How does a small protein grip a surface where greasy side chains sit among charged ones? It has to cover the hydrocarbon while leaving each charge with water or a partner. That is the problem on N-(5'-phosphoribosyl)anthranilate isomerase from Eubacteriales, at a mostly helical site that mixes isoleucines and proline with lysines. All structures and binding outcomes here come from computation, not experiment.

The target sequence: MSLIEINKDAKTKVKICGLTSIKDVSLVIREKADYAGMVMFFEKSKRNIFKDKARTLIKPLKEAGINTVAVVVSPSQEQVEIIEEVGFDYIQIHGDLDKELLENIRLPIIRALNLKVADEKIVKEVQELENEDKIFAILFDAGIPGSGKTFDWNSLKKMDIKRKKVFLAGGLNKDNVALAIKTLNPDVVDVSSGVEFDDASIVGKCEEKLVAFIENARKVR

The starting design, a 64-residue minibinder: MSEESKFEKKIDSVVDKIFEALEKSGNQEAAEKFDEIMEPFYKSADLSSIDLDDLEDLAKELGV

Co-folded model of the target and the binder:
Amino acid sequence: MSLIEINKDAKTKVKICGLTSIKDVSLVIREKADYAGMVMFFEKSKRNIFKDKARTLIKPLKEAGINTVAVVVSPSQEQVEIIEEVGFDYIQIHGDLDKELLENIRLPIIRALNLKVADEKIVKEVQELENEDKIFAILFDAGIPGSGKTFDWNSLKKMDIKRKKVFLAGGLNKDNVALAIKTLNPDVVDVSSGVEFDDASIVGKCEEKLVAFIENARKVR
Amino acid sequence: MSEESKFEKKIDSVVDKIFEALEKSGNQEAAEKFDEIMEPFYKSADLSSIDLDDLEDLAKELGV
């Protein structure tokens, strides 16, 4: 048990993404994550049972007061309708999001921006998102702070995001999450593969890594 | 591997097989029975609250 219990005032929240099983769900609830994400339609839309599995997995999460997030890439109107029917709290959208689709989405949106391939238009895109009421948060899929990537942390600080929550994702793990928080002070840190098993034959979230990740994130304040 | 870890892994595996079978069949009666078996877990988030024998019986009924 950690000797440090982080006061919740002003502390960065934690999102665990890519849940696939009731074991993952049980672990995330026990460790009191703030957000839980599930990637939908990744298996190319053969998934009536995927809808039913998602419906099953979100029930205990919502009962525990954890925010449920459907994560999609360039979704169709039909896929959005399925997500809204399932009962997720948020929709996280990577890739394309055109204006017509945006107008029809009813869930609050976490808009993901991929900084690894970003160009100079990203500043304008962030400004537009700041003014869009349907956008709840901007998620930056970035690298480790100070890595020398094309889009560095100074560029993120310059964006002056005041109206939307900021989610930081991309390559986070138990060893770098504290530095990421100290450097950028995001509202939420988001992790997926960084808390999974090194052995690719083992599916799901690794308890040791997930506990350490959450501990290290919460220590920073 | 502890007995608790073996139990959790087995529960996960059986649940996944039931999801696959329900996807193929669309069997509404089996889906309702599955939800009944899972209800304690929905409330507690404790994997040990699930009756593994009931799950395995349902999986067998579904041919998995």

What happens with E to A at position 20? This glutamate in the binder's first helix only grazes target I49. Computed binding stays about the same, so the starting design stands. The alanine has no lasting contact, suggesting that this side chain contributes little.

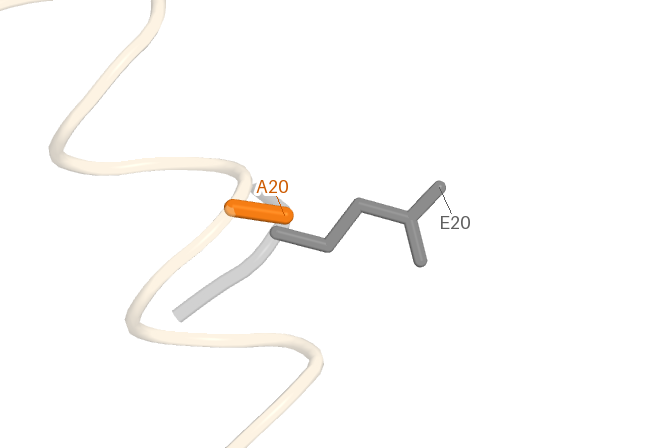
E to A at position 20, with the old side chain gray and the new one orange; target residues, blue in close-ups, are too distant to appear. Each close-up shows one of several predicted models, with close polar atoms joined by dashes; the description keeps to bonds found in a majority of the models.

What about V to L at position 15 with E to I at position 23? Both are in the first helix, where the valine brushes target I22 and the glutamate rests on target I49. The pair is expected to reduce affinity. The binder sits differently, its L15 without a steady partner and its I23 against target S26 and I29. The added greasy surface may favor another placement.

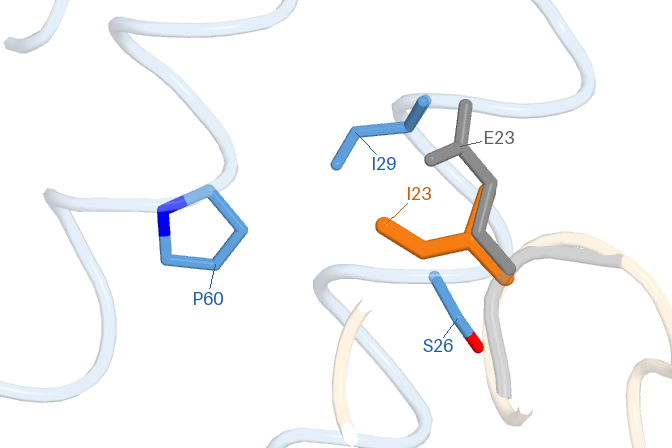
E to I at position 23 near target S26, I29 and P60, with the old binder overlaid on the new pose.

How does L to E at position 47 fare? This loop leucine lies against target I22 and K23. Computed binding goes down. Glutamate reaches the same residues, but binder F41 loses touch with target S26. A carboxylate is probably a poor neighbor for isoleucine, even with a lysine nearby.

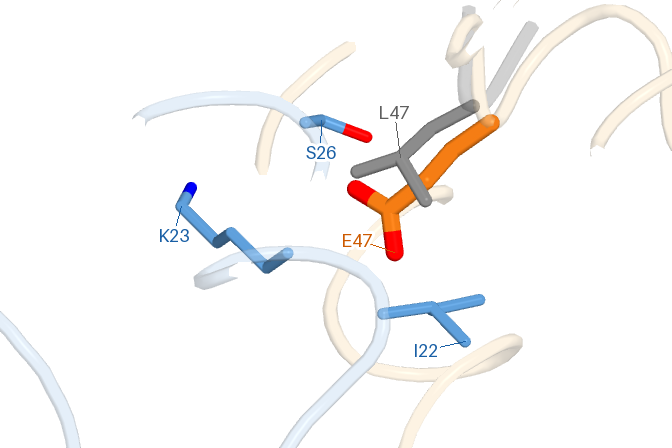
L to E at position 47 beside target I22, K23 and S26.

What does Y to F at position 42 do? The tyrosine, in the binder's second helix, covers target T56, K59 and P60. The modelled interface deteriorates. The binder adopts another pose, in which the phenylalanine has no steady contact. Only a hydroxyl is gone, and the contacts do not explain why that matters here.

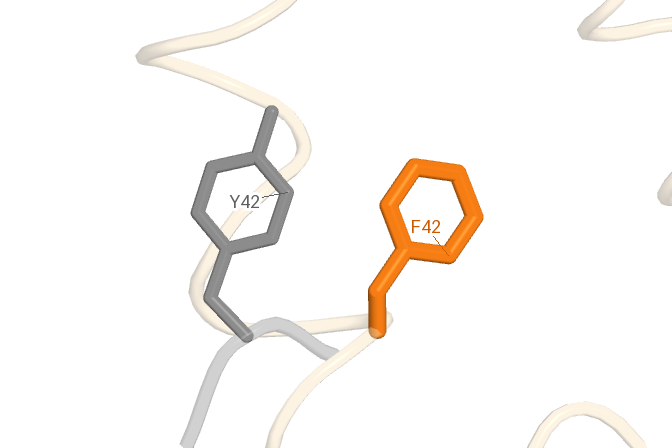
Y to F at position 42, with the old binder overlaid on the new pose and no target residue in drawing range.

What comes of D to N at position 12 with A to L at position 31? The first-helix aspartate skims target S21, I22 and K23, while the second-helix alanine has no regular partner. This round is predicted to boost binding, and both mutations enter the best design so far. Asparagine keeps the same light contacts, and leucine just reaches target D52. Either the neutral amide or the extra reach could be responsible.

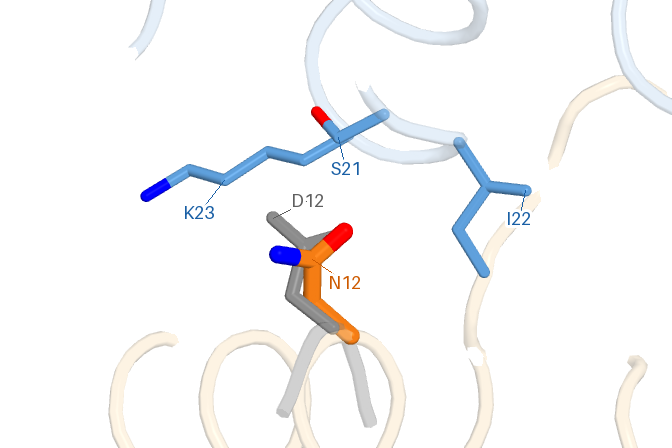
D to N at position 12 beside target S21, I22 and K23.

What if D to Y at position 35, Y to Q at position 42 and A to Q at position 45 come together? The second-helix aspartate forms a salt bridge with target K59, and the tyrosine meets target T56 and K59. The loop alanine touches target I29 and hydrogen-bonds through its backbone to target S26. Computed binding drops sharply, and the binder cannot be placed reliably. Losing a charge pair while reshaping nearby packing is a plausible cause.

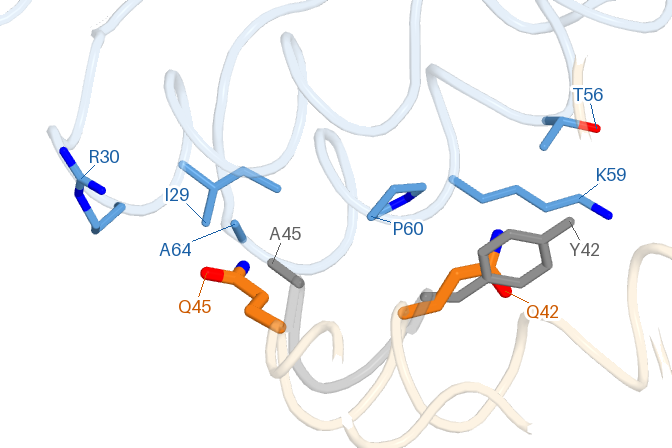
Y to Q at position 42 and A to Q at position 45, overlaid on the earlier pose near target I29, T56, K59 and P60.

Where do L to M at position 31 and L to P at position 47 lead? The first leucine grazes target D52, and the second leans on target I22 and K23. The combination is predicted to diminish binding. Methionine settles against target D52, as does binder F19, and binder N12 gains a hydrogen bond to the backbone of target I22. Proline touches target I22 and S26. Its rigid ring may strain the loop, but the added contacts leave the decline unexplained.

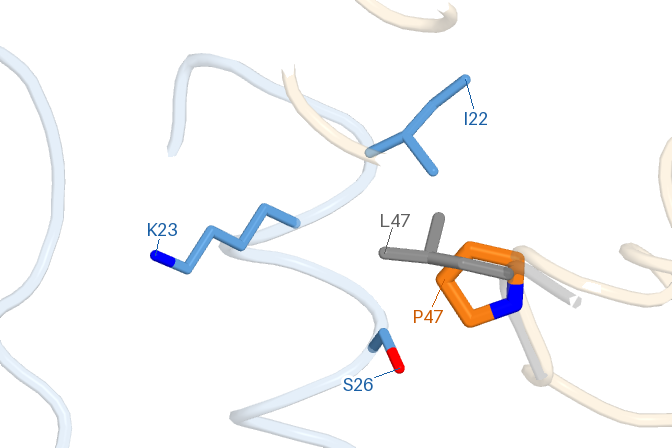
L to P at position 47 beside target I22, K23 and S26.

How about F to D at position 19 with Y to Q at position 42? The first-helix phenylalanine lies on target K53 and T56, and the tyrosine on target T56 and K59. The modelled interface deteriorates badly, leaving no dependable pose. Both rings probably cover hydrocarbon on lysine and threonine in a way these polar replacements cannot, though their effects are not separated.

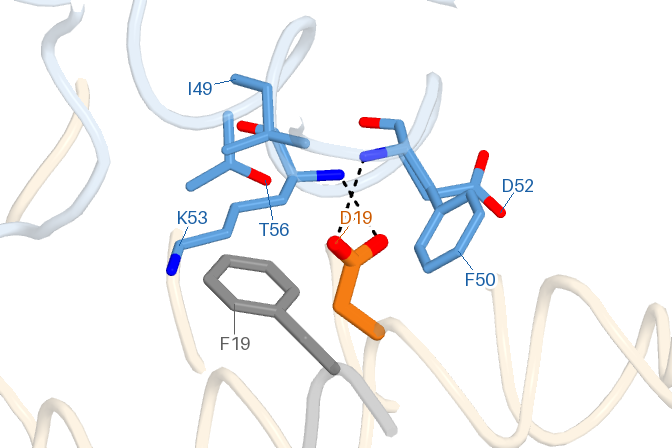
F to D at position 19 among target I49, F50, D52, K53 and T56.

What follows from K to E at position 17, D to E at position 35 and Y to F at position 42? The first-helix lysine has no steady partner, the aspartate pairs with target K59, and the tyrosine contacts target T56 and K59. The trio is expected to reduce affinity greatly. The binder docks differently, with none of the new residues engaged. Glutamate keeps the charge at position 35, so its extra length may be a problem, but the blame could be shared.

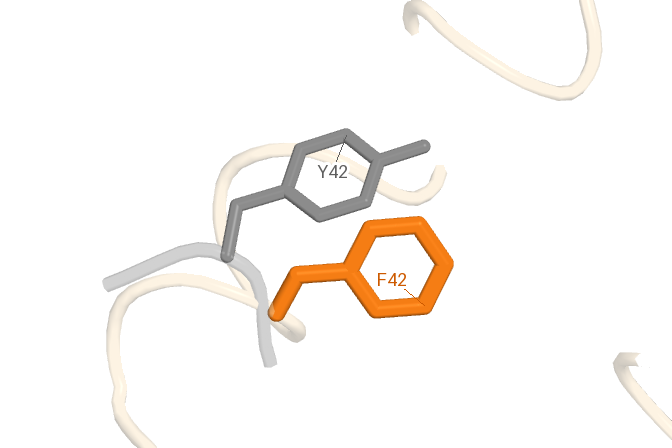
Y to F at position 42, with the old binder superposed on the new pose and no target residue near enough to draw.

What does A to V at position 45 change? The alanine nestles against target I29, its backbone bonded to target S26. Computed binding falls steeply, and no trustworthy placement emerges. A branched side chain likely crowds this spot or distorts the loop that makes the hydrogen bond.

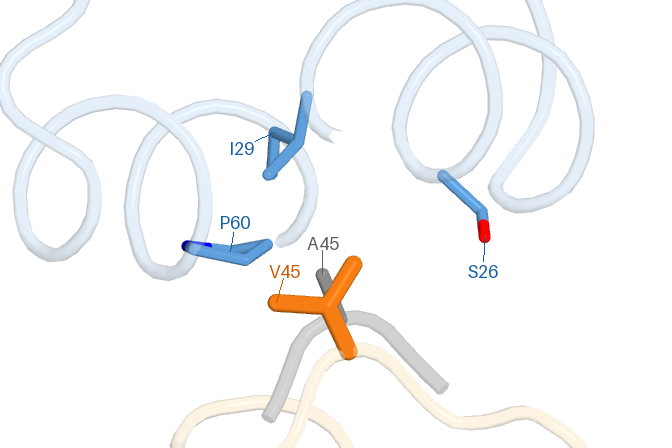
A to V at position 45 beside target S26, I29 and P60.

And F to S at position 41 with L to A at position 47? The second-helix phenylalanine spans target I22, S26 and P60, while the leucine adjoins target I22 and K23. These mutations are predicted to diminish binding severely. The pose becomes uncertain, probably because shrinking both side chains strips much of the cover from target I22.

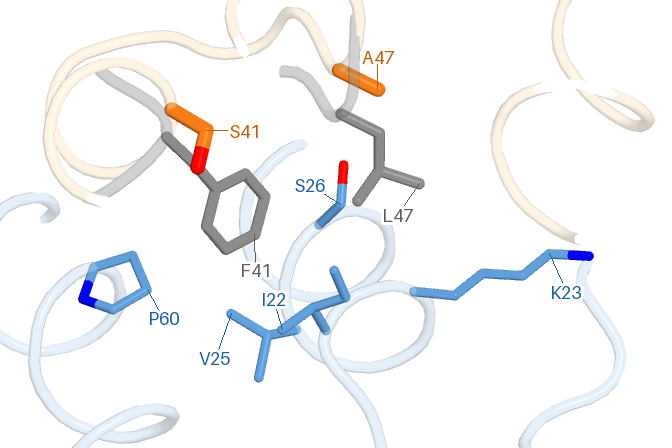
F to S at position 41 and L to A at position 47, overlaid on the earlier pose by target I22, K23, V25, S26 and P60.

How does the design respond to E to H at position 23 with Y to F at position 42? In the best design so far, the glutamate rests on target F50 and the tyrosine on target T56 and K59. Predicted affinity is essentially unchanged, and neither mutation is kept. Each new residue retains its predecessor's contacts, suggesting that in this setting the ring can do without its hydroxyl.

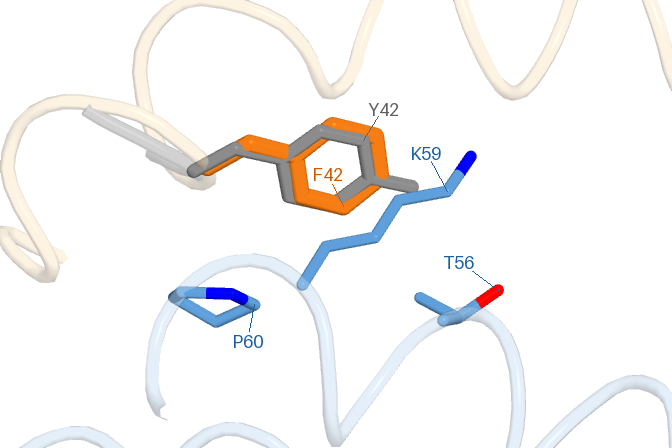
Y to F at position 42 beside target T56, K59 and P60.

What is the effect of D to F at position 35 alone? The aspartate supplies the salt bridge to target K59. The modelled interface deteriorates dramatically, and the binder finds no convincing position. Phenylalanine has no charge to offer the lysine, and its bulk may also fit poorly.

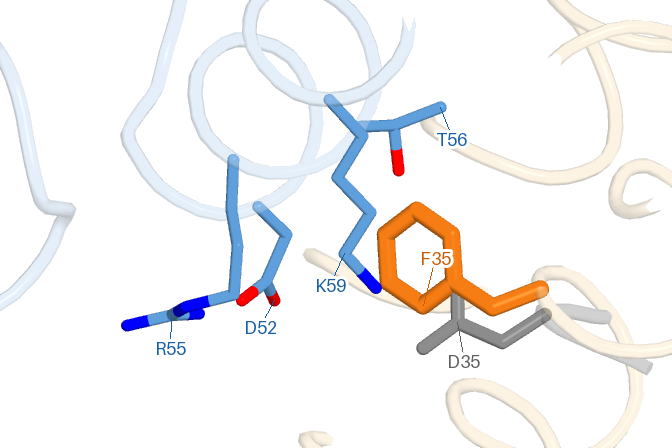
D to F at position 35, overlaid on the earlier pose near target D52, R55, T56 and K59.

What about D to E at position 35 with F to A at position 41? The aspartate pairs with target K59, and the ring covers target I22, S26 and P60. Computed binding goes far down, with no reliable pose. A longer acid may misalign the salt bridge while alanine leaves a hollow, and either could dominate.

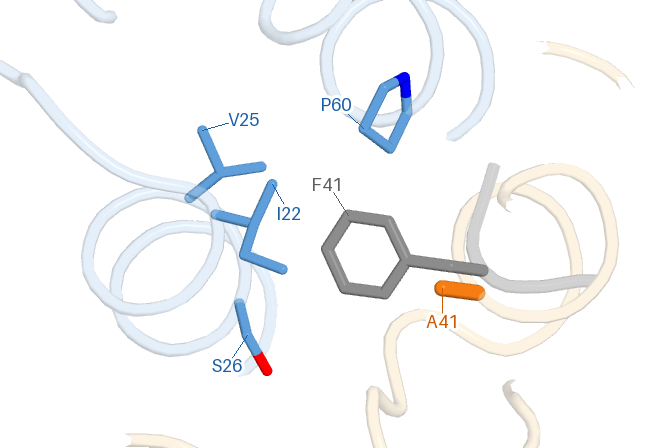
F to A at position 41, overlaid on the earlier pose by target I22, V25, S26 and P60.

What happens with N to W at position 12? The asparagine only skims target S21, I22 and K23. This mutation is expected to enhance affinity, and it joins the best design so far. Tryptophan spreads across target I22, K53, T56 and L57, and the pose shifts. Binder E8 now meets target S21 and I22, hydrogen-bonding to the latter's backbone. Meanwhile binder V15 leaves target I22, and target K53 loses its salt bridge with binder D16 and its contact with binder F19. The surface buried by the broad ring plausibly outweighs those losses.

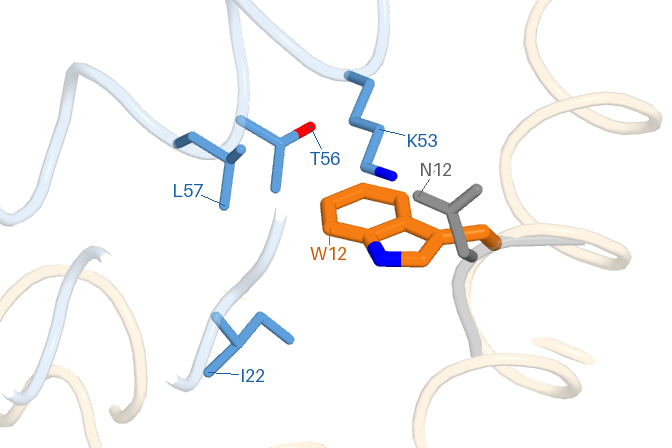
N to W at position 12 among target I22, K53, T56 and L57, with the old binder overlaid on the new pose.

Where do K to D at position 9, W to N at position 12 and Y to F at position 42 take the design? The first-helix lysine has no lasting contact, the tryptophan covers target I22, K53, T56 and L57, and the tyrosine now touches only target K59. Computed binding goes up, and all three are carried forward. The pose shifts again: aspartate forms a salt bridge with target K23, while asparagine lies against that lysine and hydrogen-bonds to its backbone. Phenylalanine covers target T56, K59 and P60. Binder E8 loses its contacts, but binder V15 regains target I22, and binder F19 meets target K53 and T56. Reversing a charge near a target lysine is an appealing explanation, although this round does not isolate it.

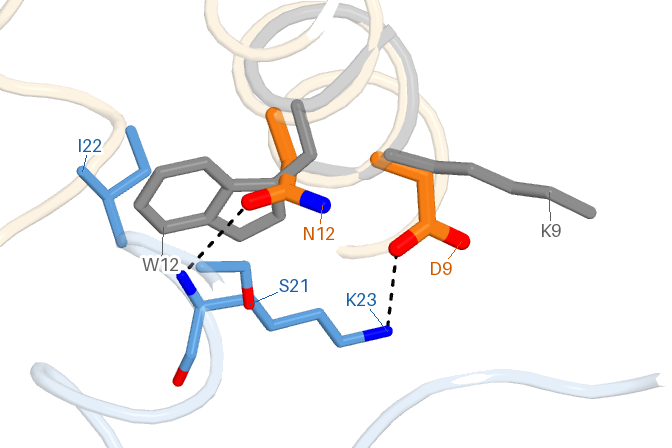
W to N at position 12 and K to D at position 9 near target S21, I22 and K23, with the old binder overlaid on the new pose.

How does F to Y at position 19 fare? The ring now sits against target K53, T56 and L57. The change is predicted to diminish binding sharply and is not kept. The binder takes a different pose, where tyrosine has no steady contact. The original niche may lack room or a partner for a polar group.

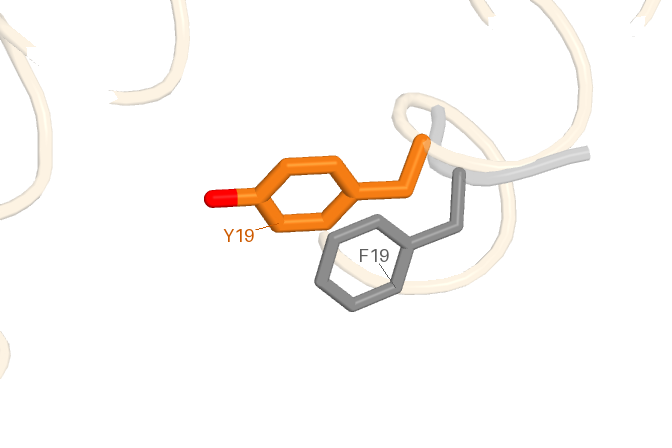
F to Y at position 19, with the old binder overlaid on the new pose and no target residue close enough to show.

The best design overall carries K to D at position 9, D to N at position 12, A to L at position 31 and Y to F at position 42. Its computed binding is far better than the start's, and its interface is predicted with confidence.

Its sequence: MSEESKFEDKINSVVDKIFEALEKSGNQEALEKFDEIMEPFFKSADLSSIDLDDLEDLAKELGV

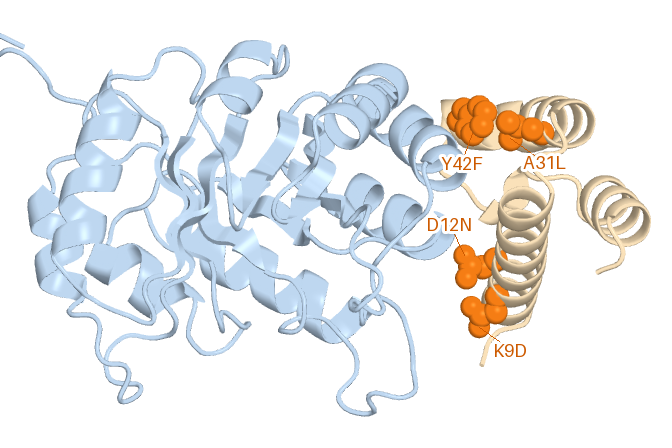
The final complex, with the target pale blue, the binder pale orange and side chains that differ from the start as orange spheres.

The predictions favor a hydrophobic core with acids placed to meet the target's lysines. Binder V15, M38, F41 and L47 gather around target I22. Binder F19, F34 and F42 surround target T56, with the rings at binder positions 41 and 42 also covering target P60. At the margins, binder D9 pairs with target K23 and binder D35 with target K59, while the small binder A45 lets the loop backbone reach target S26.

Some preferences depend on context. Binder position 12 can serve as a hydrogen-bonding asparagine or, in a shifted pose, a broad tryptophan. Phenylalanine at position 42 suits the final design, yet lowers computed binding when introduced alone at the start. The predictions argue against polar groups at binder position 19, bulk at 45, charge or proline at 47, shrinking the ring at 41, and replacing the aspartate at 35, even with glutamate, though several of these warnings rest on mutations made together.